# Designing a minibinder for a four-helix bundle copper-binding protein

The target, a copper-binding protein from the PVC group: MIGAHPKKPIFKQDALENLIDTLYECSEACNTCADACLGEKDVNNVVRCIRTCIDCTDICQTTARASSRQTEVDPEILRALVQACRTACESCASECDKHSAHMDHCRICAEVCRRCADTCHSFMI

The starting 67-residue binder: SVRRIYLRFARMARRRFGEEGERALEDAYRAFLRRVAAGDDDDGQPLLFRAFAAFYEAFRALEKKYS

Folding the sequences together gives this model.
Amino acid sequence: MIGAHPKKPIFKQDALENLIDTLYECSEACNTCADACLGEKDVNNVVRCIRTCIDCTDICQTTARASSRQTEVDPEILRALVQACRTACESCASECDKHSAHMDHCRICAEVCRRCADTCHSFMI
Amino acid sequence: SVRRIYLRFARMARRRFGEEGERALEDAYRAFLRRVAAGDDDDGQPLLFRAFAAFYEAFRALEKKYS
Repeated sequence: MIGAHPKKPIFKQDALENLIDTLYECSEACNTCADACLGEKDVNNVVRCIRTCIDCTDICQTTARASSRQTEVDPEILRALVQACRTACESCASECDKHSAHMDHCRICAEVCRRCADTCHSFMI
Repeated sequence: SVRRIYLRFARMARRRFGEEGERALEDAYRAFLRRVAAGDDDDGQPLLFRAFAAFYEAFRALEKKYS
């Protein structure tokens, strides 16, 4: 995928591919978790979890799409997006953890978000 | 879609664990599809979450095996 891009990337290829995969994984985890939350008997109990998950979904997907583009890269914009992902993932993991003992979708989402936040952090170092 | 989720996990598994990892995710995908077809995979959760969970757990099993 990234290796086939017509212009040489300005980031290490393996690190960038790992970041992109992780961002899409997190986006899918948050999207499916938010949908599962809507199916809970007491939806009011998980409203903040739903909101946090849909925000994290959008932020991670946007960043993954931006990270996939290799022409005329603005590294300052990319770094800002990755930092936003880290923040959103940390917030989402924290919110999902409030429900992780009794909702498998929240447990899984929290795990994925923590790993994604770590990947974002490592990418920026 | 279920297939899109599978393909992302399969790619991550191949990159981290080689062909063995990719095959493990393919096996999980086929097993999931068989359960859905048989009506055995219905715990009241949405289909896409059930797929994500199945492939995520298969991927976690690979990480545990090779940790």

The site is a helical face of the target. It includes an acidic stretch (E17, D21, E25, E28), a largely nonpolar patch (A29, T32, A36, I108, V112), and D104, H105, E111 and R115 nearby. The binder meets it with helix 1, helix 3 and a loop.

All structures and outcomes here are predictions, not measurements. Each round mutates the reference, meaning the best binder so far.

## Round 1: L48H and E63Y

Q: On binder helix 3, L48 grazes target T32 and E63 forms a salt bridge with target R115. What do histidine and tyrosine do here?

A: The design ranks far worse, and the prediction cannot place it reliably. Tyrosine cannot supply the salt bridge, which may contribute.

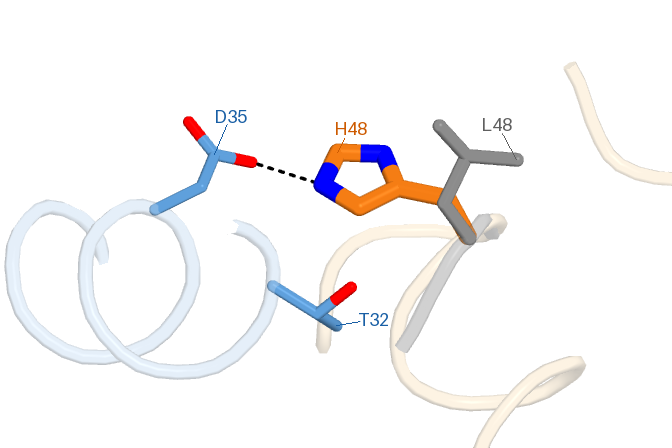
L48H near target T32 and D35, with the old side chain gray, the new one orange and target residues blue. The close-ups each come from a single predicted structure, whose polar contacts are dashed; some don't hold up in repeat predictions, and the text doesn't count them.

## Round 2: F49L and E63D

Q: F49, on helix 3, rests against target T32, H105 and I108, while E63 pairs with target R115. What if both shrink?

A: This pair ranks far worse, with no dependable binding arrangement. Leucine may underfill the patch, and aspartate may fall short of its partner.

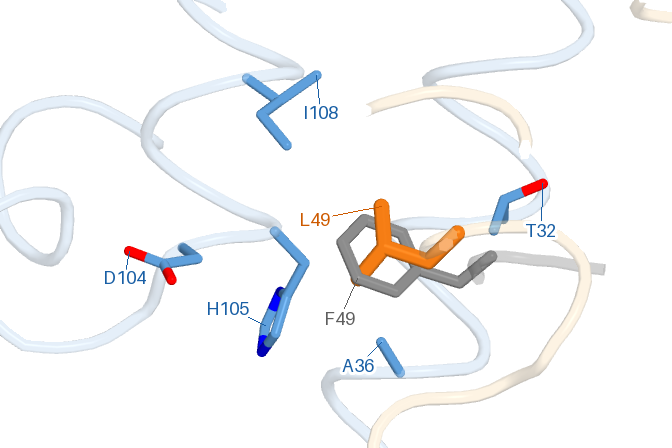
F49L with target T32, A36, H105 and I108.

## Round 3: R8E and Y56S

Q: R8, on helix 1, lies against target Y24. Y56, on helix 3, covers target I108, E111 and V112 and hydrogen-bonds to E111. How do glutamate and serine fare?

A: They rank far worse, leaving the binder's position uncertain. Plausibly, glutamate is repelled by the acidic stretch and serine leaves nonpolar surface bare.

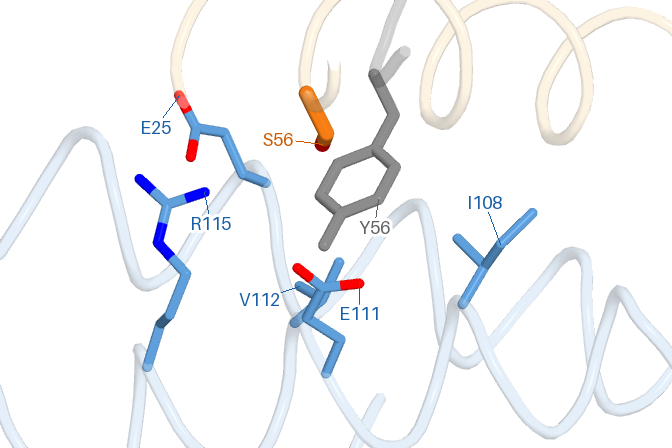
Y56S with target I108, E111 and V112.

## Round 4: R11W and R60N

Q: R11, on helix 1, makes a salt bridge with target D21. R60, on helix 3, sits near the like charge of target R115. What happens when both become neutral?

A: The result ranks worse and yields no trustworthy complex. Losing the salt bridge may outweigh any relief from repulsion.

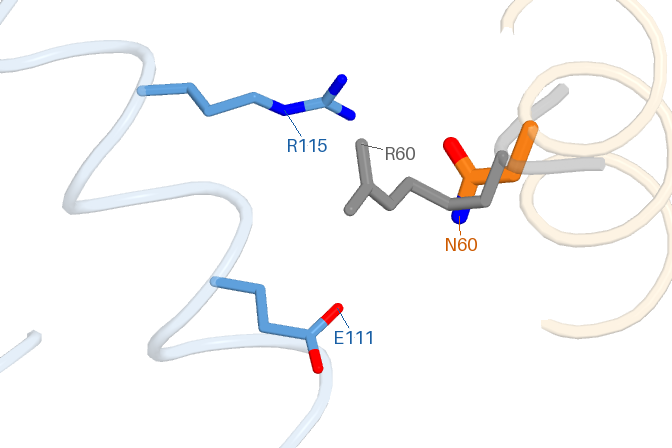
R60N with target E111 and R115.

## Round 5: F49L and E63R

Q: F49 covers target T32, H105 and I108, and E63 pairs with target R115. What does leucine do alongside a charge reversal?

A: The variant ranks far worse, again without a reliable placement. Arginine would face another positive charge, but F49L is shared with round 2 and could explain both results.

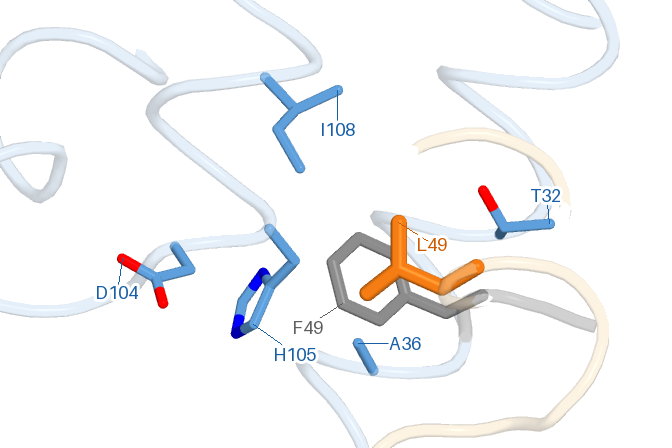
F49L with target T32, A36, H105 and I108.

## Round 6: M12K and Q45R

Q: M12, on helix 1, lies against target D21 and E25. Q45, in the loop, brushes target A36, E40 and H105. What follows from making both positive?

A: The design ranks better and becomes the reference. K12 forms a salt bridge with target E25 and R45 hydrogen-bonds to target H105, although binder R15 loses hold of target N18. Lysine probably suits the acidic surroundings, but either mutation could be responsible.

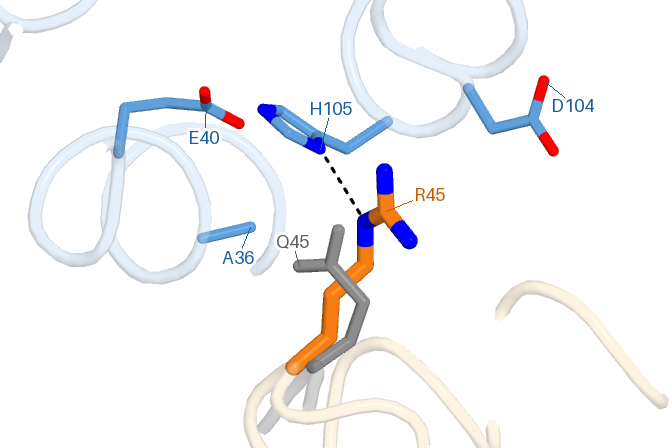
Q45R with target A36, E40, D104 and H105.

## Round 7: R8I and L48S

Q: R8 leans on target Y24, and L48 only skims target T32. How do isoleucine and serine compare?

A: They rank far better, and both are carried forward. I8 fits against target Y24, E25 and E28, while S48 stays peripheral. Binder R11 and K12 settle against target D21, and binder R15 bonds to the backbone of target D14, though binder E57 loses its salt bridge with target R107. The compact nonpolar side chain may seat helix 1 more snugly, but serine could also help.

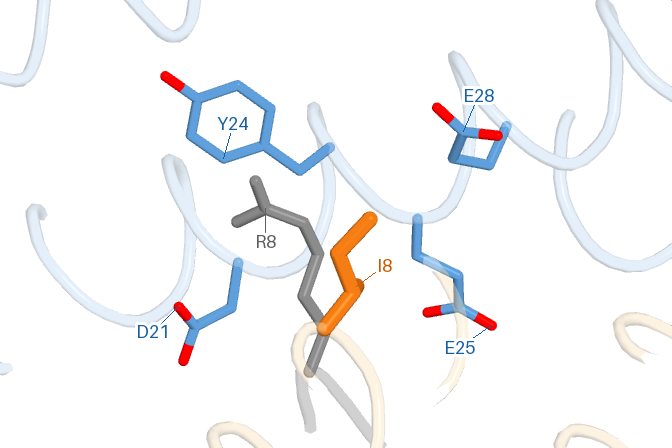
R8I with target D21, Y24, E25 and E28.

## Round 8: A53G and E57A

Q: On helix 3, A53 lightly touches target I108, and E57 skims target R107 and I108. What does trimming them do?

A: The trimmed binder ranks worse. G53 stays marginal, A57 loses steady contact, and binder F49 slips off target T32 and A36. Glycine may loosen the helix.

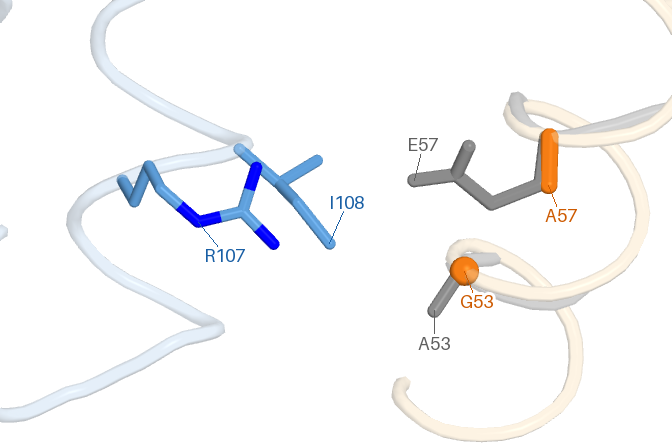
A53G and E57A with target R107 and I108.

## Round 9: K12L and R60A

Q: K12 lies along target D21 and E25, forming a salt bridge with the latter. R60 is near target R115. What if both turn nonpolar?

A: This ranks far worse. L12 touches the same acids without a salt bridge, and A60 has no steady partner. The lost charge pairing is a likely cause, even though binder R45 gains one with target D104.

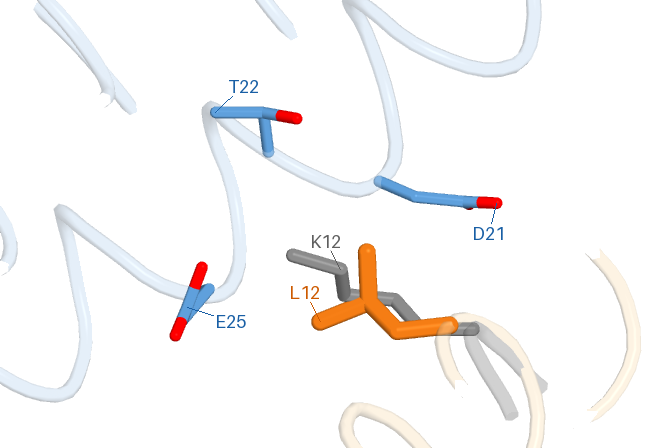
K12L with target D21, T22 and E25.

## Round 10: F52M and E57R

Q: F52, on helix 3, spans target E25, E28, A29, I108 and V112, while E57 brushes target R107 and I108. How do methionine and arginine fare?

A: Together they rank worse. M52 touches target E28, A29 and T32 but gives up I108 and V112, and R57 brings a like charge near target R107. Both reduced coverage and repulsion could matter.

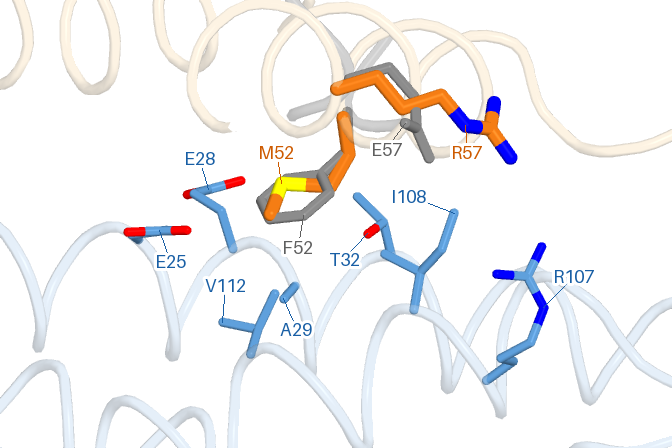
F52M and E57R with target E28, A29, R107, I108 and V112.

## Round 11: P46S and K64E

Q: Loop residue P46 sits against target D35 and A36, and K64, on helix 3, has no steady partner. What do serine and glutamate change?

A: The design ranks worse. S46 merely grazes target D35, and E64 also stays clear of the target. Proline's ring probably provides both contact and loop rigidity.

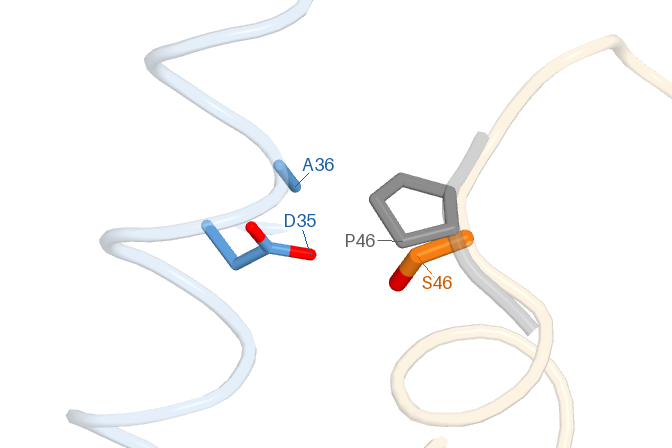
P46S with target D35 and A36.

## Round 12: F59L and E63D

Q: On helix 3, F59 skims target R115 and E63 forms a salt bridge with it. What comes of shortening both?

A: The shorter pair ranks worse. Neither keeps steady contact, although binder Y56 gains a hydrogen bond to target R115. Aspartate apparently has the charge but lacks the reach.

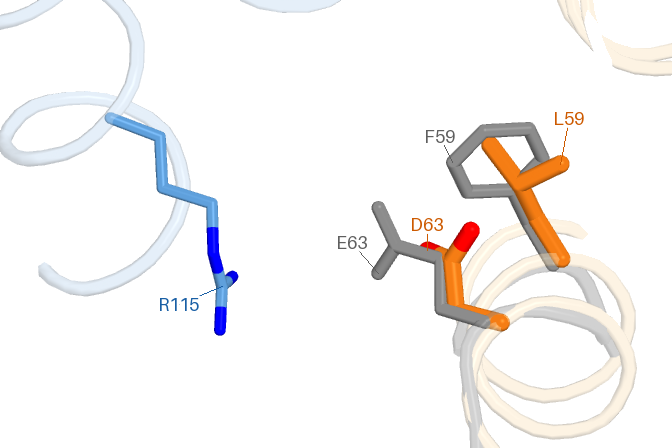
F59L and E63D with target R115.

## Round 13: R15L and A53S

Q: R15, on helix 1, lies against target E17, pairs with its charge and hydrogen-bonds to the backbone of target D14. A53 grazes target I108. How do leucine and serine do?

A: They rank far worse. L15 only brushes target E17 and D21, while S53 remains marginal. Losing arginine's polar contacts seems the likelier cause.

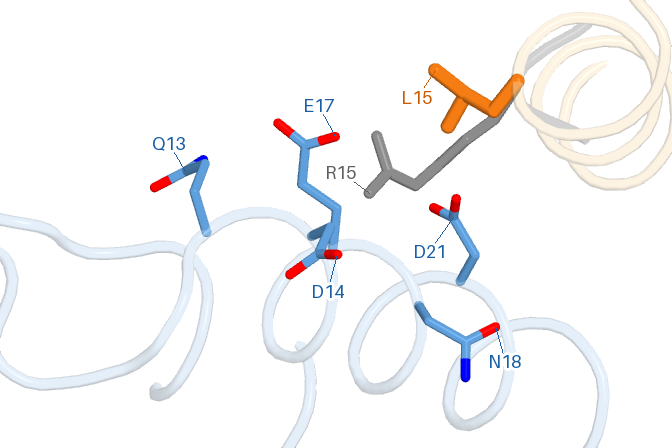
R15L with target D14, E17, N18 and D21.

## Round 14: F9H and F49W

Q: F9, on helix 1, rests on target E25, and F49 covers target T32, A36, H105 and I108. What do different rings bring?

A: The variant ranks better and takes over as the reference. H9 adds a hydrogen bond to target E25, and W49 covers the same patch with a larger ring. Binder K12 now bonds to target T22 and binder R45 pairs with target D104, while binder R15 releases target D14. Either new ring may be the better match for its surroundings.

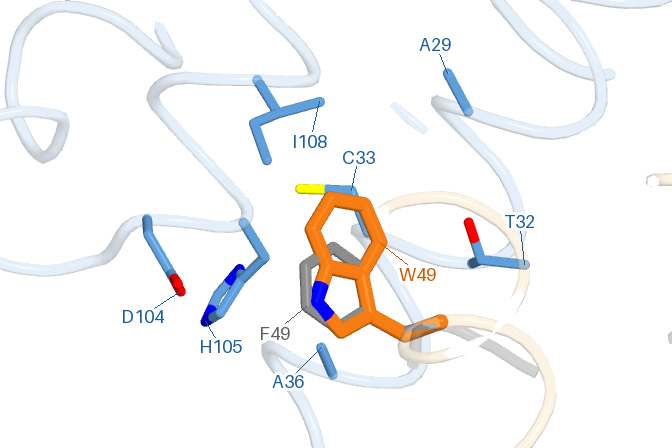
F49W with target T32, A36, H105 and I108.

## Round 15: R15K and S48Y

Q: R15 now lies against target E17 and N18, with salt bridges to target E17 and D21. S48 grazes target T32. What about lysine and tyrosine?

A: The combination ranks far worse. K15 keeps the salt bridges but not the close packing, Y48 gains little contact, and binder I5 leaves target E28. Arginine's shape may matter, or tyrosine may be too bulky. The contacts do not fully explain so large a drop.

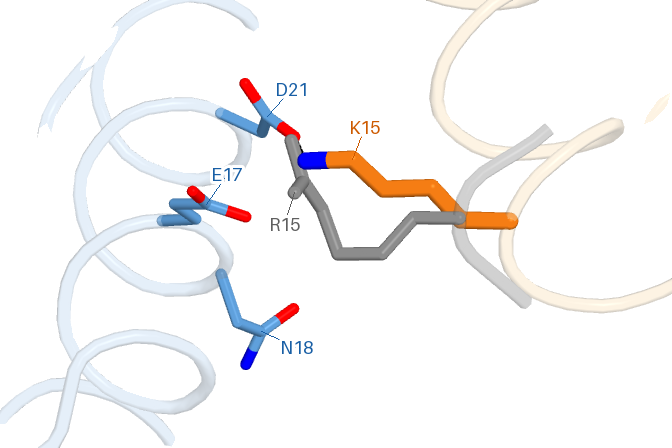
R15K with target E17, N18 and D21.

## Round 16: H9R and Y56R

Q: H9 hydrogen-bonds to target E25. Y56 covers target I108 and V112 and hydrogen-bonds to target E111. How does arginine fare at both positions?

A: It ranks far worse. R9 and R56 form salt bridges with target E25 and E111 respectively, but R56 leaves target V112, and binder K12 loses target T22 and nears target R115. The new charge pairs apparently cannot replace the fit of the rings.

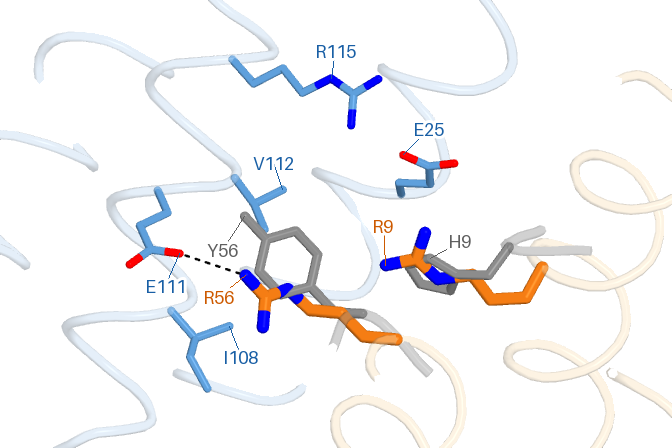
H9R and Y56R with target E25, I108, E111 and V112.

## Round 17: K12R and W49F

Q: K12 lies against target D21 and E25, pairs with E25 and bonds to target T22. W49 covers target T32, A36, H105 and I108. What do these conservative swaps do?

A: The design ranks worse. R12 keeps the polar bonds but approaches the like charge of target R115. F49 lets go of target T32 and A36, and binder R45 loses its salt bridge with target D104. Repulsion and the smaller ring may both contribute.

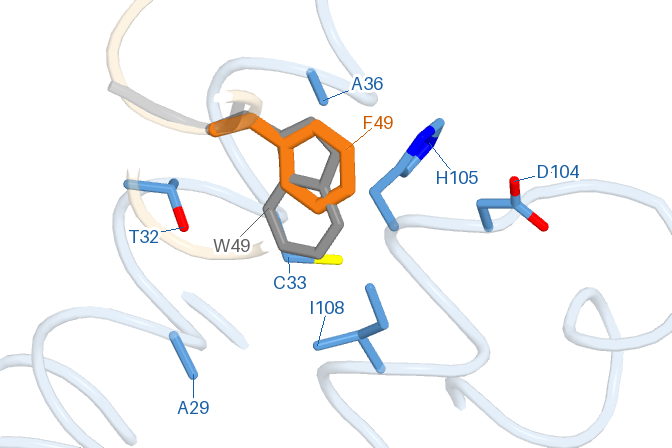
W49F with target T32, A36, H105 and I108.

## The overall best design

The round 14 design carries R8I, F9H, M12K, Q45R, L48S and F49W. It ranks far better than the start, and its interface is predicted with confidence.

Its sequence: SVRRIYLIHARKARRRFGEEGERALEDAYRAFLRRVAAGDDDDGRPLSWRAFAAFYEAFRALEKKYS

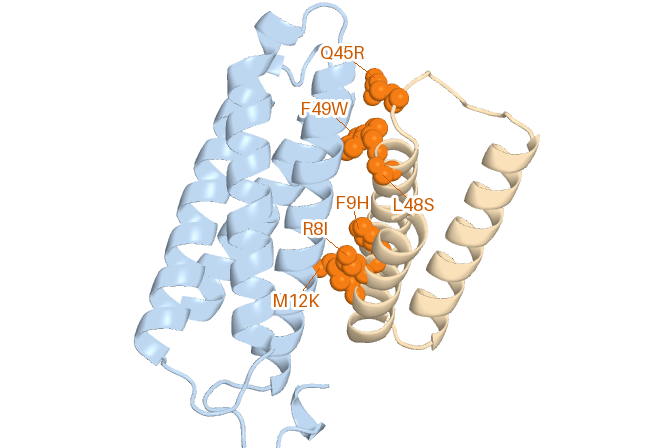
The final complex, with the target pale blue, the binder pale orange and side chains that differ from the start as orange spheres.

## What this target wants from a binder

Mutations came in pairs, so individual preferences are inferences. Along the target's acidic stretch, the predictions favor binder R11, K12 and R15 for salt bridges, H9 for a hydrogen bond, and nonpolar I8 against target Y24.

Over the nonpolar patch, they favor large aromatic side chains: binder W49, F52 and Y56. At the edges, they favor binder P46 against target D35 and A36, R45 near target D104, a small residue at 48, and E63, which is long enough to reach target R115.

They disfavor shrinking the aromatic residues, trading rings for extra salt bridges, removing the charges at binder positions 11, 12 and 15, and putting glycine in helix 3. Replacing binder R60 never comes with an improvement, so a nearby like charge is not in itself reason to remove a residue.